Side-chain replacements in an antibody against a Sel1 repeat protein

The target was a Sel1 repeat family protein from Halomonas sp. PGE1.

Target sequence: MVEKDYEEAVKWYRASADQGLDEGQNALASMYFYGQGVSKDYQKARDLYLLAAEQGNFESQKMLGDIFYQGIGVAQNYEESVKWYRLSAEQGYDLAQVMLSILYGQGRGVKRNFVIAHMLANLAAAQGNENGRRLRDTSERELTFEQIAEAQMLSSEWQPGMTIPTETSTWP

Starting antibody Fv, with heavy chain (HC) and light chain (LC) each numbered sequentially: VH: EVQLVESGGGLVQPGGSLRLSCAASGFDLFEYSMHWVRQAPGKGLEWVGWIFTVQDFTDYADSVKGRFTISADTSKNTAYLQMNSLRAEDTAVYYCARFGDGVFYWGQGTLVTVSS VL: DIQMTQSPSSLSASVGDRVTITCRASQDIYNALAWYQQKPGKAPKLLIYSADKLESGVPSRFSGSGSGTDFTLTISSLQPEDFATYYCQQVFSSGTTFGQGTKVEIK

In silico complex, binder last:
Amino acid sequence: MVEKDYEEAVKWYRASADQGLDEGQNALASMYFYGQGVSKDYQKARDLYLLAAEQGNFESQKMLGDIFYQGIGVAQNYEESVKWYRLSAEQGYDLAQVMLSILYGQGRGVKRNFVIAHMLANLAAAQGNENGRRLRDTSERELTFEQIAEAQMLSSEWQPGMTIPTETSTWP
Amino acid sequence: EVQLVESGGGLVQPGGSLRLSCAASGFDLFEYSMHWVRQAPGKGLEWVGWIFTVQDFTDYADSVKGRFTISADTSKNTAYLQMNSLRAEDTAVYYCARFGDGVFYWGQGTLVTVSS
Amino acid sequence: DIQMTQSPSSLSASVGDRVTITCRASQDIYNALAWYQQKPGKAPKLLIYSADKLESGVPSRFSGSGSGTDFTLTISSLQPEDFATYYCQQVFSSGTTFGQGTKVEIK
Repeated sequence: MVEKDYEEAVKWYRASADQGLDEGQNALASMYFYGQGVSKDYQKARDLYLLAAEQGNFESQKMLGDIFYQGIGVAQNYEESVKWYRLSAEQGYDLAQVMLSILYGQGRGVKRNFVIAHMLANLAAAQGNENGRRLRDTSERELTFEQIAEAQMLSSEWQPGMTIPTETSTWP
Repeated sequence: EVQLVESGGGLVQPGGSLRLSCAASGFDLFEYSMHWVRQAPGKGLEWVGWIFTVQDFTDYADSVKGRFTISADTSKNTAYLQMNSLRAEDTAVYYCARFGDGVFYWGQGTLVTVSS
Repeated sequence: DIQMTQSPSSLSASVGDRVTITCRASQDIYNALAWYQQKPGKAPKLLIYSADKLESGVPSRFSGSGSGTDFTLTISSLQPEDFATYYCQQVFSSGTTFGQGTKVEIK
């Protein structure tokens, strides 16, 4: 998209965001985040993502997760990152499930748990996410057959809208 | 131990192309953002761009946007910088760096010289 | 882009002197600031991260301070091996930026 087209897109997204629509808030936030049609402004981007995320916008929740994971325009904070990725992942967003799987495998912002990491990776893999498949395979190197069976049971029973567990029975 | 080894630098004519490699060891590249930073002779440090492979994010400095492409091959644990339409002002030492936990971990750099 | 303005661009000092280098960001970057030492022909070496945290293996004569827009690197007692160029770096944005550098020369 050329700069002129971005400037016109910003006008549309601003009007939508001004009406309180989460899709408009998310789209305008992304324009500030990438500096498309407006000057890059991480604070404005984060404020708009927060408005959309509080309405349940899973893309904005994932973006807030990324922001705190990388420390983009804020101090890096893995606990805050986990919070936002979890909300997005519980809606079924595969990109958030991948990131939450990584955080459980690293033990950053949460206690390390490869059963949960495998569960999340498998949920993303089931949606065709290649990084989900890779993370599932990686997490299996850290698990017993009993632990893999628990992870598979958890992912098979899970549907969007359900919580993602914070503890599992076979993981110490 | 964490290591980043850049390679592929050399002499190239204006308008030419070159691909740099950044081989990572001691960590899984796809879990971190990987950056390219360059330093022209006698000059300061200039960010070139980055990739966060797991989320498929890339971004570039305005000075290289449209000419340079960053990619990664996670099976080889290697990041790449494809440089096209090279100009004299692209002459620099190119560093790759891993960003995580609020810090950059740097490679040793590879020299690219763009000259007639 | 977040502009980082470093001062001074160069200085001369004697062994044992206290050296102070400043860095100003064009916007609030909280504590997302790193300091590097670079010697000719070498990659930058991390000294300070998160504005005031000393990297492992770095001598305690190096310290960092500041937050928001104004940051300072201090070398409490300059040693012969501290002859180098120093850079600040903001890691607040995905497109990180650097100060223009401060060359420290020994008298």

All structures and outcomes described here were computed, and none was tested by experiment.

1. The first step, LC Y30I/F92L, left predicted binding essentially unchanged. In CDR-L1, Y30 had made no lasting contact, whereas isoleucine rested against target V74. In CDR-L3, leucine did what phenylalanine had done, lying against target G73 and V74 and keeping the main-chain hydrogen bond to G73. Such a bond does not require a particular side chain, which may explain the tolerance. The starting design remained the parent sequence.

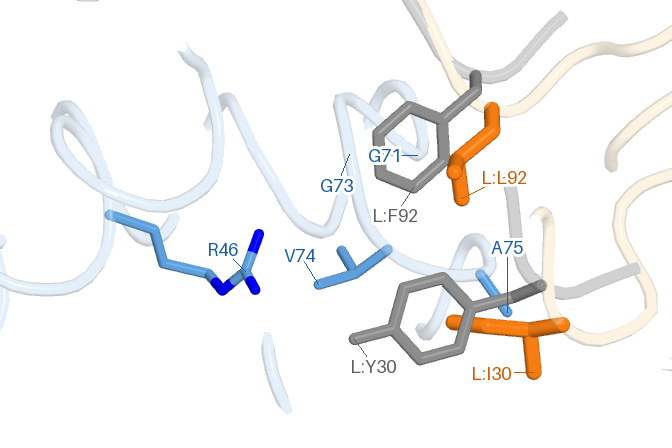
LC Y30I/F92L near target G73, V74 and A75, with old side chains in gray, new ones in orange and target residues in blue. Only one of the repeated predictions is pictured each time, with dashes for its possible hydrogen bonds; the text goes by what most predictions agree on, which may be fewer bonds.

2. With HC F52L and LC S94R, predicted binding was much weaker. HC F52, in CDR-H2, had lain against target Y69, Q70 and M99, and LC S94 had formed a hydrogen bond to target Y42. The variant could not be placed on the target with confidence, so its contacts offered no explanation. A long, charged arginine may have been hard to fit where serine sat, but the two replacements could not be judged separately. Neither was kept.

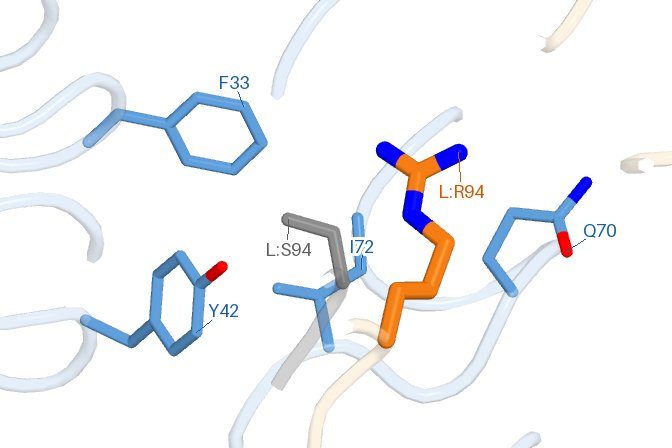
LC S94R with target F33, Y42, Q70 and I72.

3. HC Y32N/S33K, in CDR-H1, came out behind in the prediction. Y32 had only grazed target R108, and asparagine found no consistent partner. Lysine preserved the hydrogen bond from position 33 to target Q70, while LC S94 gained contact with target I72. Little was visibly lost, so the cause was uncertain, although the length and charge of lysine may have been a poor match for the site. The parent sequence stood.

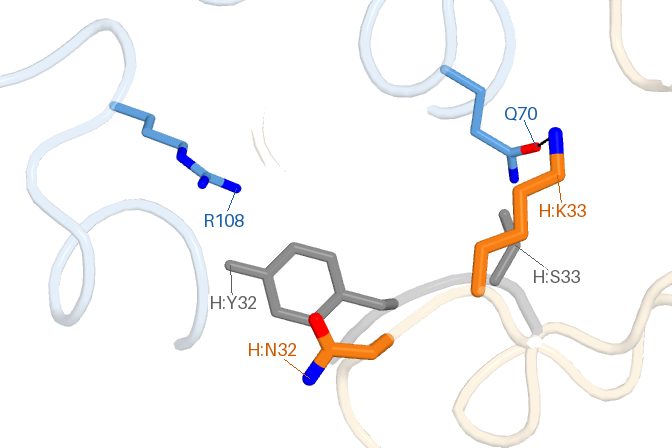
HC Y32N/S33K with target Q70 and R108.

4. The combination of HC Q55M and LC S93D was predicted to be helpful. In CDR-H2, glutamine had packed against target M99, and methionine lay against target D66 instead. LC S93 had lacked a stable contact, whereas aspartate brushed target Y42, G71 and G73. These modest changes did not reveal which replacement mattered. Both entered the parent sequence.

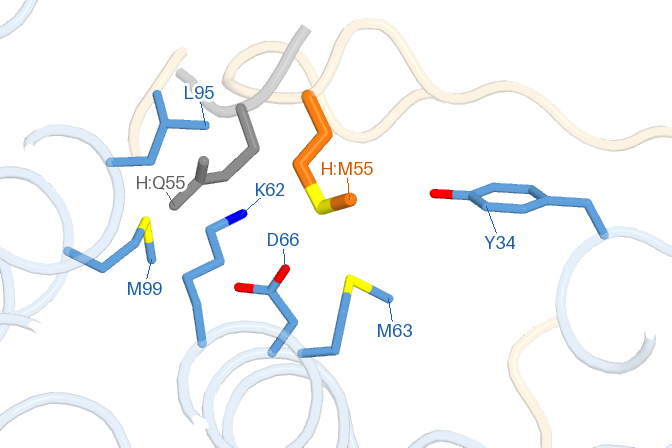
HC Q55M with target K62, M63, D66 and M99.

5. Predicted binding was much stronger after HC G100V, in CDR-H3. Glycine had made only glancing contact with target Y78, and valine lightly touched both Y78 and R108. More changed nearby: HC Y32 now packed against target Q106 and hydrogen-bonded to it, and HC F99 met target Q70. Because a branched side chain restricts the backbone far more than glycine does, valine may have steadied the loop and helped its neighbours into position. It was carried forward.

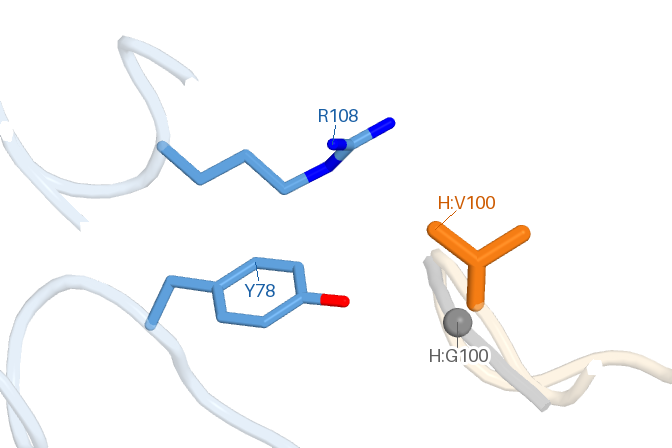
HC G100V with target Y78 and R108.

6. For HC E31V, in CDR-H1, the predicted effect was negative. Valine retained the backbone hydrogen bond to target Y69 and the packing against target I102, but could not reproduce the hydrogen bond from glutamate to target Q106. HC Y32 also lost its hold on Q106. HC D101 gained a hydrogen bond to target Y78, and HC R98 was no longer close to the like-charged target R108, but these changes evidently did not compensate. The result suggested that Q106 needed a polar partner here, and E31 stayed.

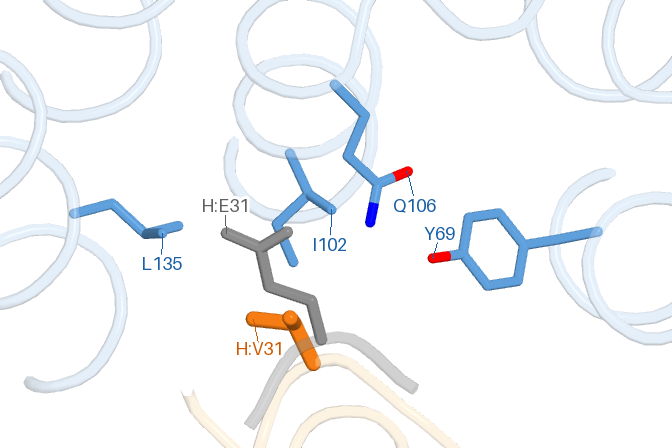
HC E31V with target Y69, I102 and Q106.

7. HC F52L/M55Q/F57L, all in CDR-H2, came out ahead in the prediction. L52 covered target Y69 and Q70 as phenylalanine had. The restored Q55 gave up methionine's contact with Y69 but still packed against target D66 and M99, and its amide donated a hydrogen bond to D66. Position 57 shifted from target F33 to D66. Elsewhere, HC W50 reached target I72 and HC D59 bonded to target Y42, although HC K65 approached the like-charged target K40. Lost contacts included the hydrogen bonds from HC T74 to target R134 and from LC F92 to target G73.

Smaller side chains may have let the loop settle differently, but no single replacement could be credited. All three joined the parent sequence. Leucine was evidently acceptable at HC 52 in this setting, which cast more suspicion on LC S94R in step 2.

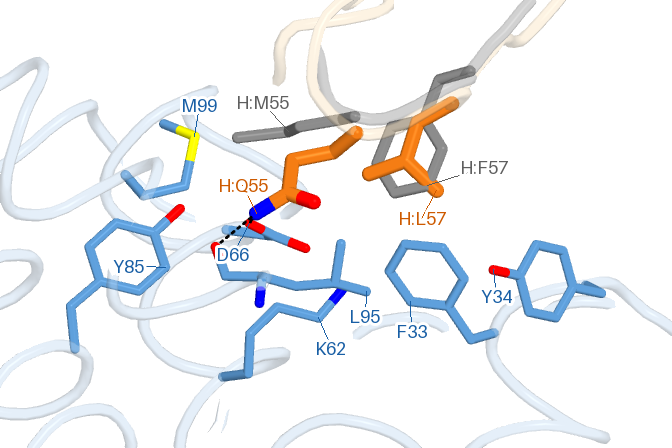
HC M55Q/F57L with target F33, K62, D66 and M99.

8. HC G102H with LC F92Y/S94A was predicted to be harmless, though no improvement. In CDR-H3, histidine kept glycine's backbone hydrogen bond to target Q76, added a bond to that residue's main chain, and packed against A75 and Q76. LC Y92 still lay on target V74 and A75, but its main-chain bonding moved from those residues to Q76. LC A94, like serine, touched target Q70 and bonded through its backbone to G71. Hydrogen bonds from HC Y32 to target R108 and from LC D93 to target G73 disappeared, perhaps offsetting the gains. The parent sequence was unchanged.

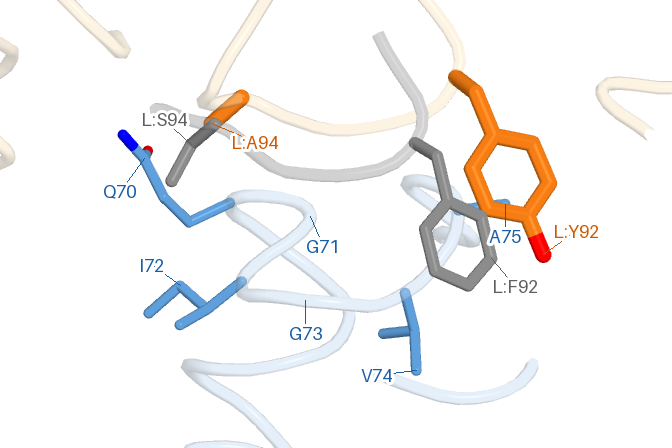
LC F92Y/S94A along the target stretch from Q70 to A75.

9. HC F30I/D59R weakened predicted binding. In CDR-H1, isoleucine kept phenylalanine's contacts with target R134 and L135 but no longer reached N131. In CDR-H2, arginine still bonded to target Y42, but a positive charge now stood near target K40, where aspartate had formed a salt bridge. HC Y32 also lost contacts with target Q106 and R108, while HC D28 gained a salt bridge to R134. Charge repulsion was a plausible cause, though it was not tested alone. The pair was discarded.

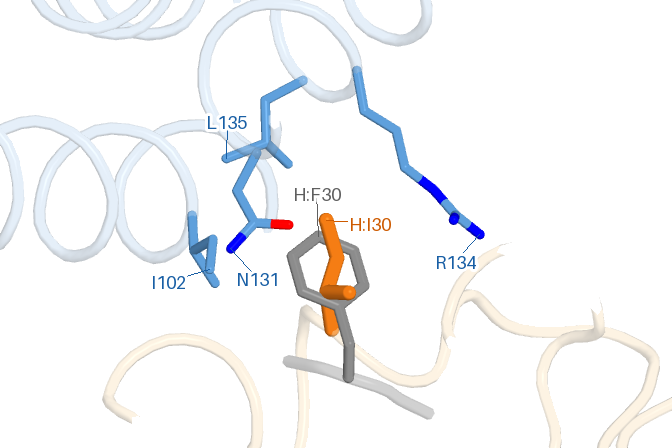
HC F30I with target N131, R134 and L135.

10. HC S33Q was predicted to be harmful. Serine had hydrogen-bonded to target Q70, and the longer glutamine bonded to that residue's main chain. HC W50 lost its packing against target Q70 and I72, and HC L52 parted from target Y69. New polar contacts, including one from HC Q55 to Q70, did not make up the difference. As with lysine in step 3, a longer side chain may have crowded this site even while forming a hydrogen bond. Serine was retained.

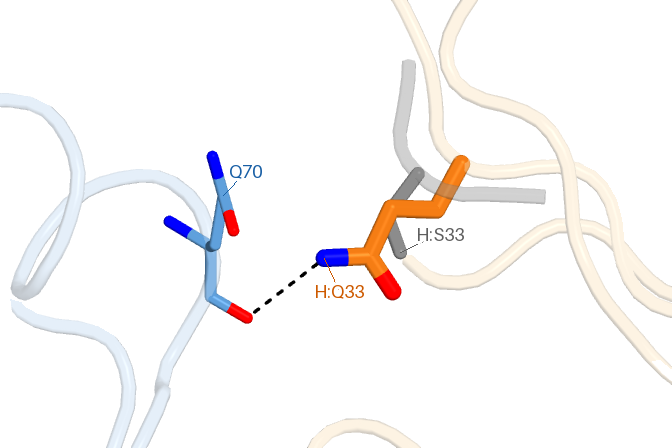
HC S33Q with target Q70.

11. The prediction placed HC E31I behind the parent sequence. Like valine in step 6, isoleucine maintained the backbone bond to target Y69 and the contact with I102, but lacked the hydrogen bond to Q106. HC Y32 again ceased to pack against Q106, and HC V100 lost contact with target R108. The agreement between two nonpolar replacements supported a role for the carboxylate, and glutamate was kept.

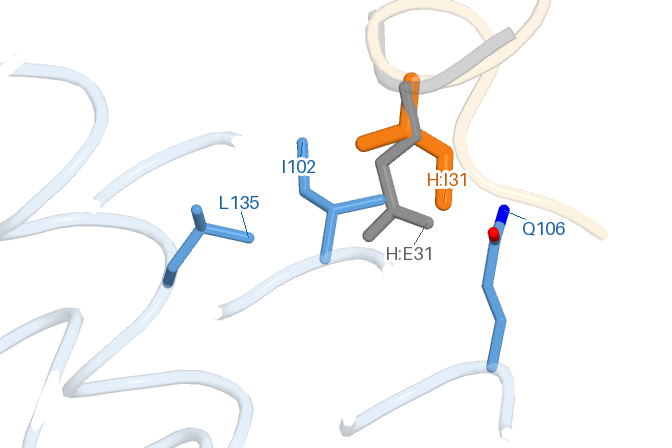
HC E31I with target I102, Q106 and L135.

12. The predicted effect of HC E31I/Q55M/G102H was strongly negative. I31 touched target Q106 without bonding to it, and M55 packed against target D66 and Y69 without the hydrogen bond to D66. H102 rested on target Q76, but the backbone bond made by glycine was gone. HC F30, Y32 and V54 also lost packing against target L135, Q106 and N131, respectively. The decline exceeded that of E31I alone, suggesting that the polar losses accumulated. Methionine's presence in the favorable pair of step 4 thus did not guarantee a benefit elsewhere. The variant was set aside.

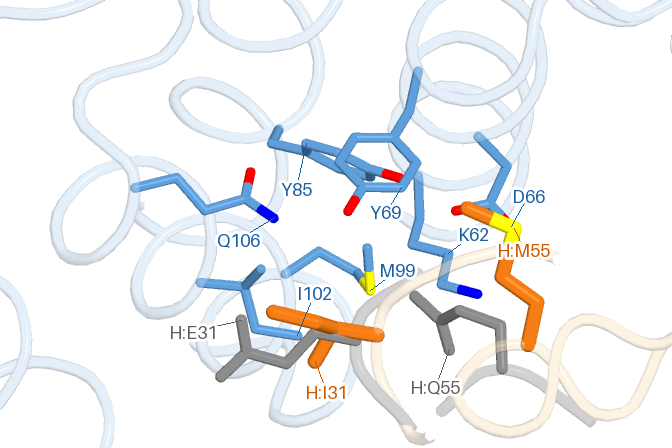
HC E31I/Q55M with target D66, Y69, M99, I102 and Q106.

13. HC E31I/S33G/Q55M fell far behind in the prediction. I31 still touched target I102, but the hydrogen bonds to both Q106 and Y69 were absent. Glycine, lacking serine's hydroxyl, made no persistent contact with target Q70. M55 spread across target D66, Y69 and Q70 without bonding to D66, and HC Y32 lost contacts with target Q106 and R108. Nonpolar packing apparently could not substitute for this polar network. None of the replacements was adopted.

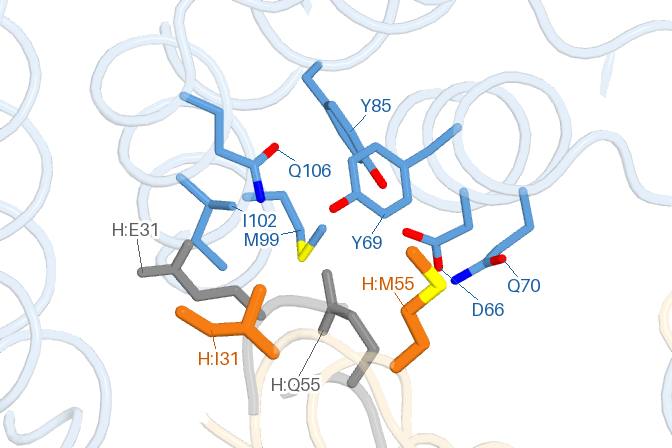
HC E31I/Q55M with target D66, Y69, Q70 and Q106.

14. Predicted binding was far weaker with HC E31I/S33G/G102H. I31 merely rested against target Q106, without glutamate's hydrogen bonds or its contact with I102. G33 lost the bond to target Q70, and H102 exchanged the backbone bond to target Q76 for packing. Although HC Q55 was unchanged, its bond to target D66 also disappeared, suggesting that the disturbance had spread into CDR-H2. The parent sequence was retained.

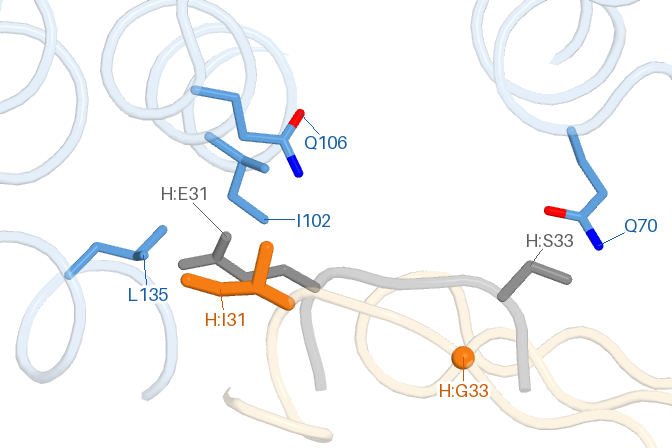
HC E31I/S33G with target Q70, I102 and Q106.

The best design was that of step 7, which differed from the start by HC F52L/F57L/G100V and LC S93D. Its predicted binding was much stronger than that of the starting design, and its interface was modelled with confidence.

Final sequence: VH: EVQLVESGGGLVQPGGSLRLSCAASGFDLFEYSMHWVRQAPGKGLEWVGWILTVQDLTDYADSVKGRFTISADTSKNTAYLQMNSLRAEDTAVYYCARFVDGVFYWGQGTLVTVSS VL: DIQMTQSPSSLSASVGDRVTITCRASQDIYNALAWYQQKPGKAPKLLIYSADKLESGVPSRFSGSGSGTDFTLTISSLQPEDFATYYCQQVFDSGTTFGQGTKVEIK

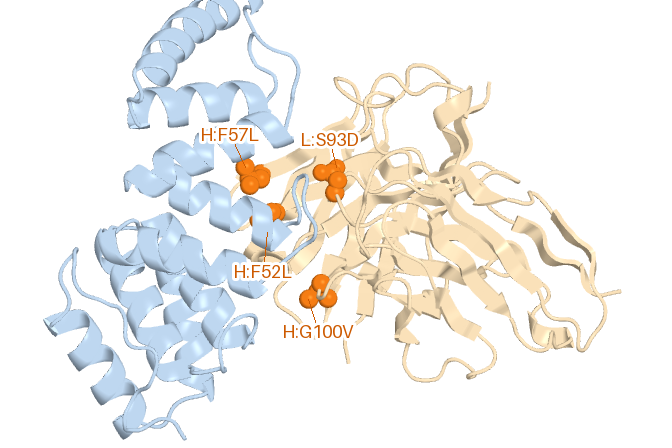
The final complex, with the target in pale blue, the antibody in pale orange and the side chains that differ from the start as orange spheres.

Against this target, the predictions favored well-matched polar groups surrounded by nonpolar packing. The clearest preferences, each tested alone, were valine over glycine at HC 100 beside target R108, glutamate at HC 31 facing target Q106, and a small serine at HC 33 bonding to target Q70. Support for glutamine at HC 55 near target D66, aspartate at HC 59 near target K40, aspartate at LC 93, and leucines at HC 52 and 57 came only from combined replacements.

The rest of the modelled interface rested largely on HC F30, W50 and V54 packing against the target, HC Y32 bonding to target Q106 and R108, and HC D101 pairing with R108. Backbone hydrogen bonds tied CDR-H3 to target Q76 and LC 92 and 94 to the target loop from G71 to A75, where conservative side-chain changes appeared tolerable. The predictions argued against nonpolar residues at HC 31, long side chains at HC 33, and removing several polar contacts at once, and less firmly against arginine at HC 59 or LC 94.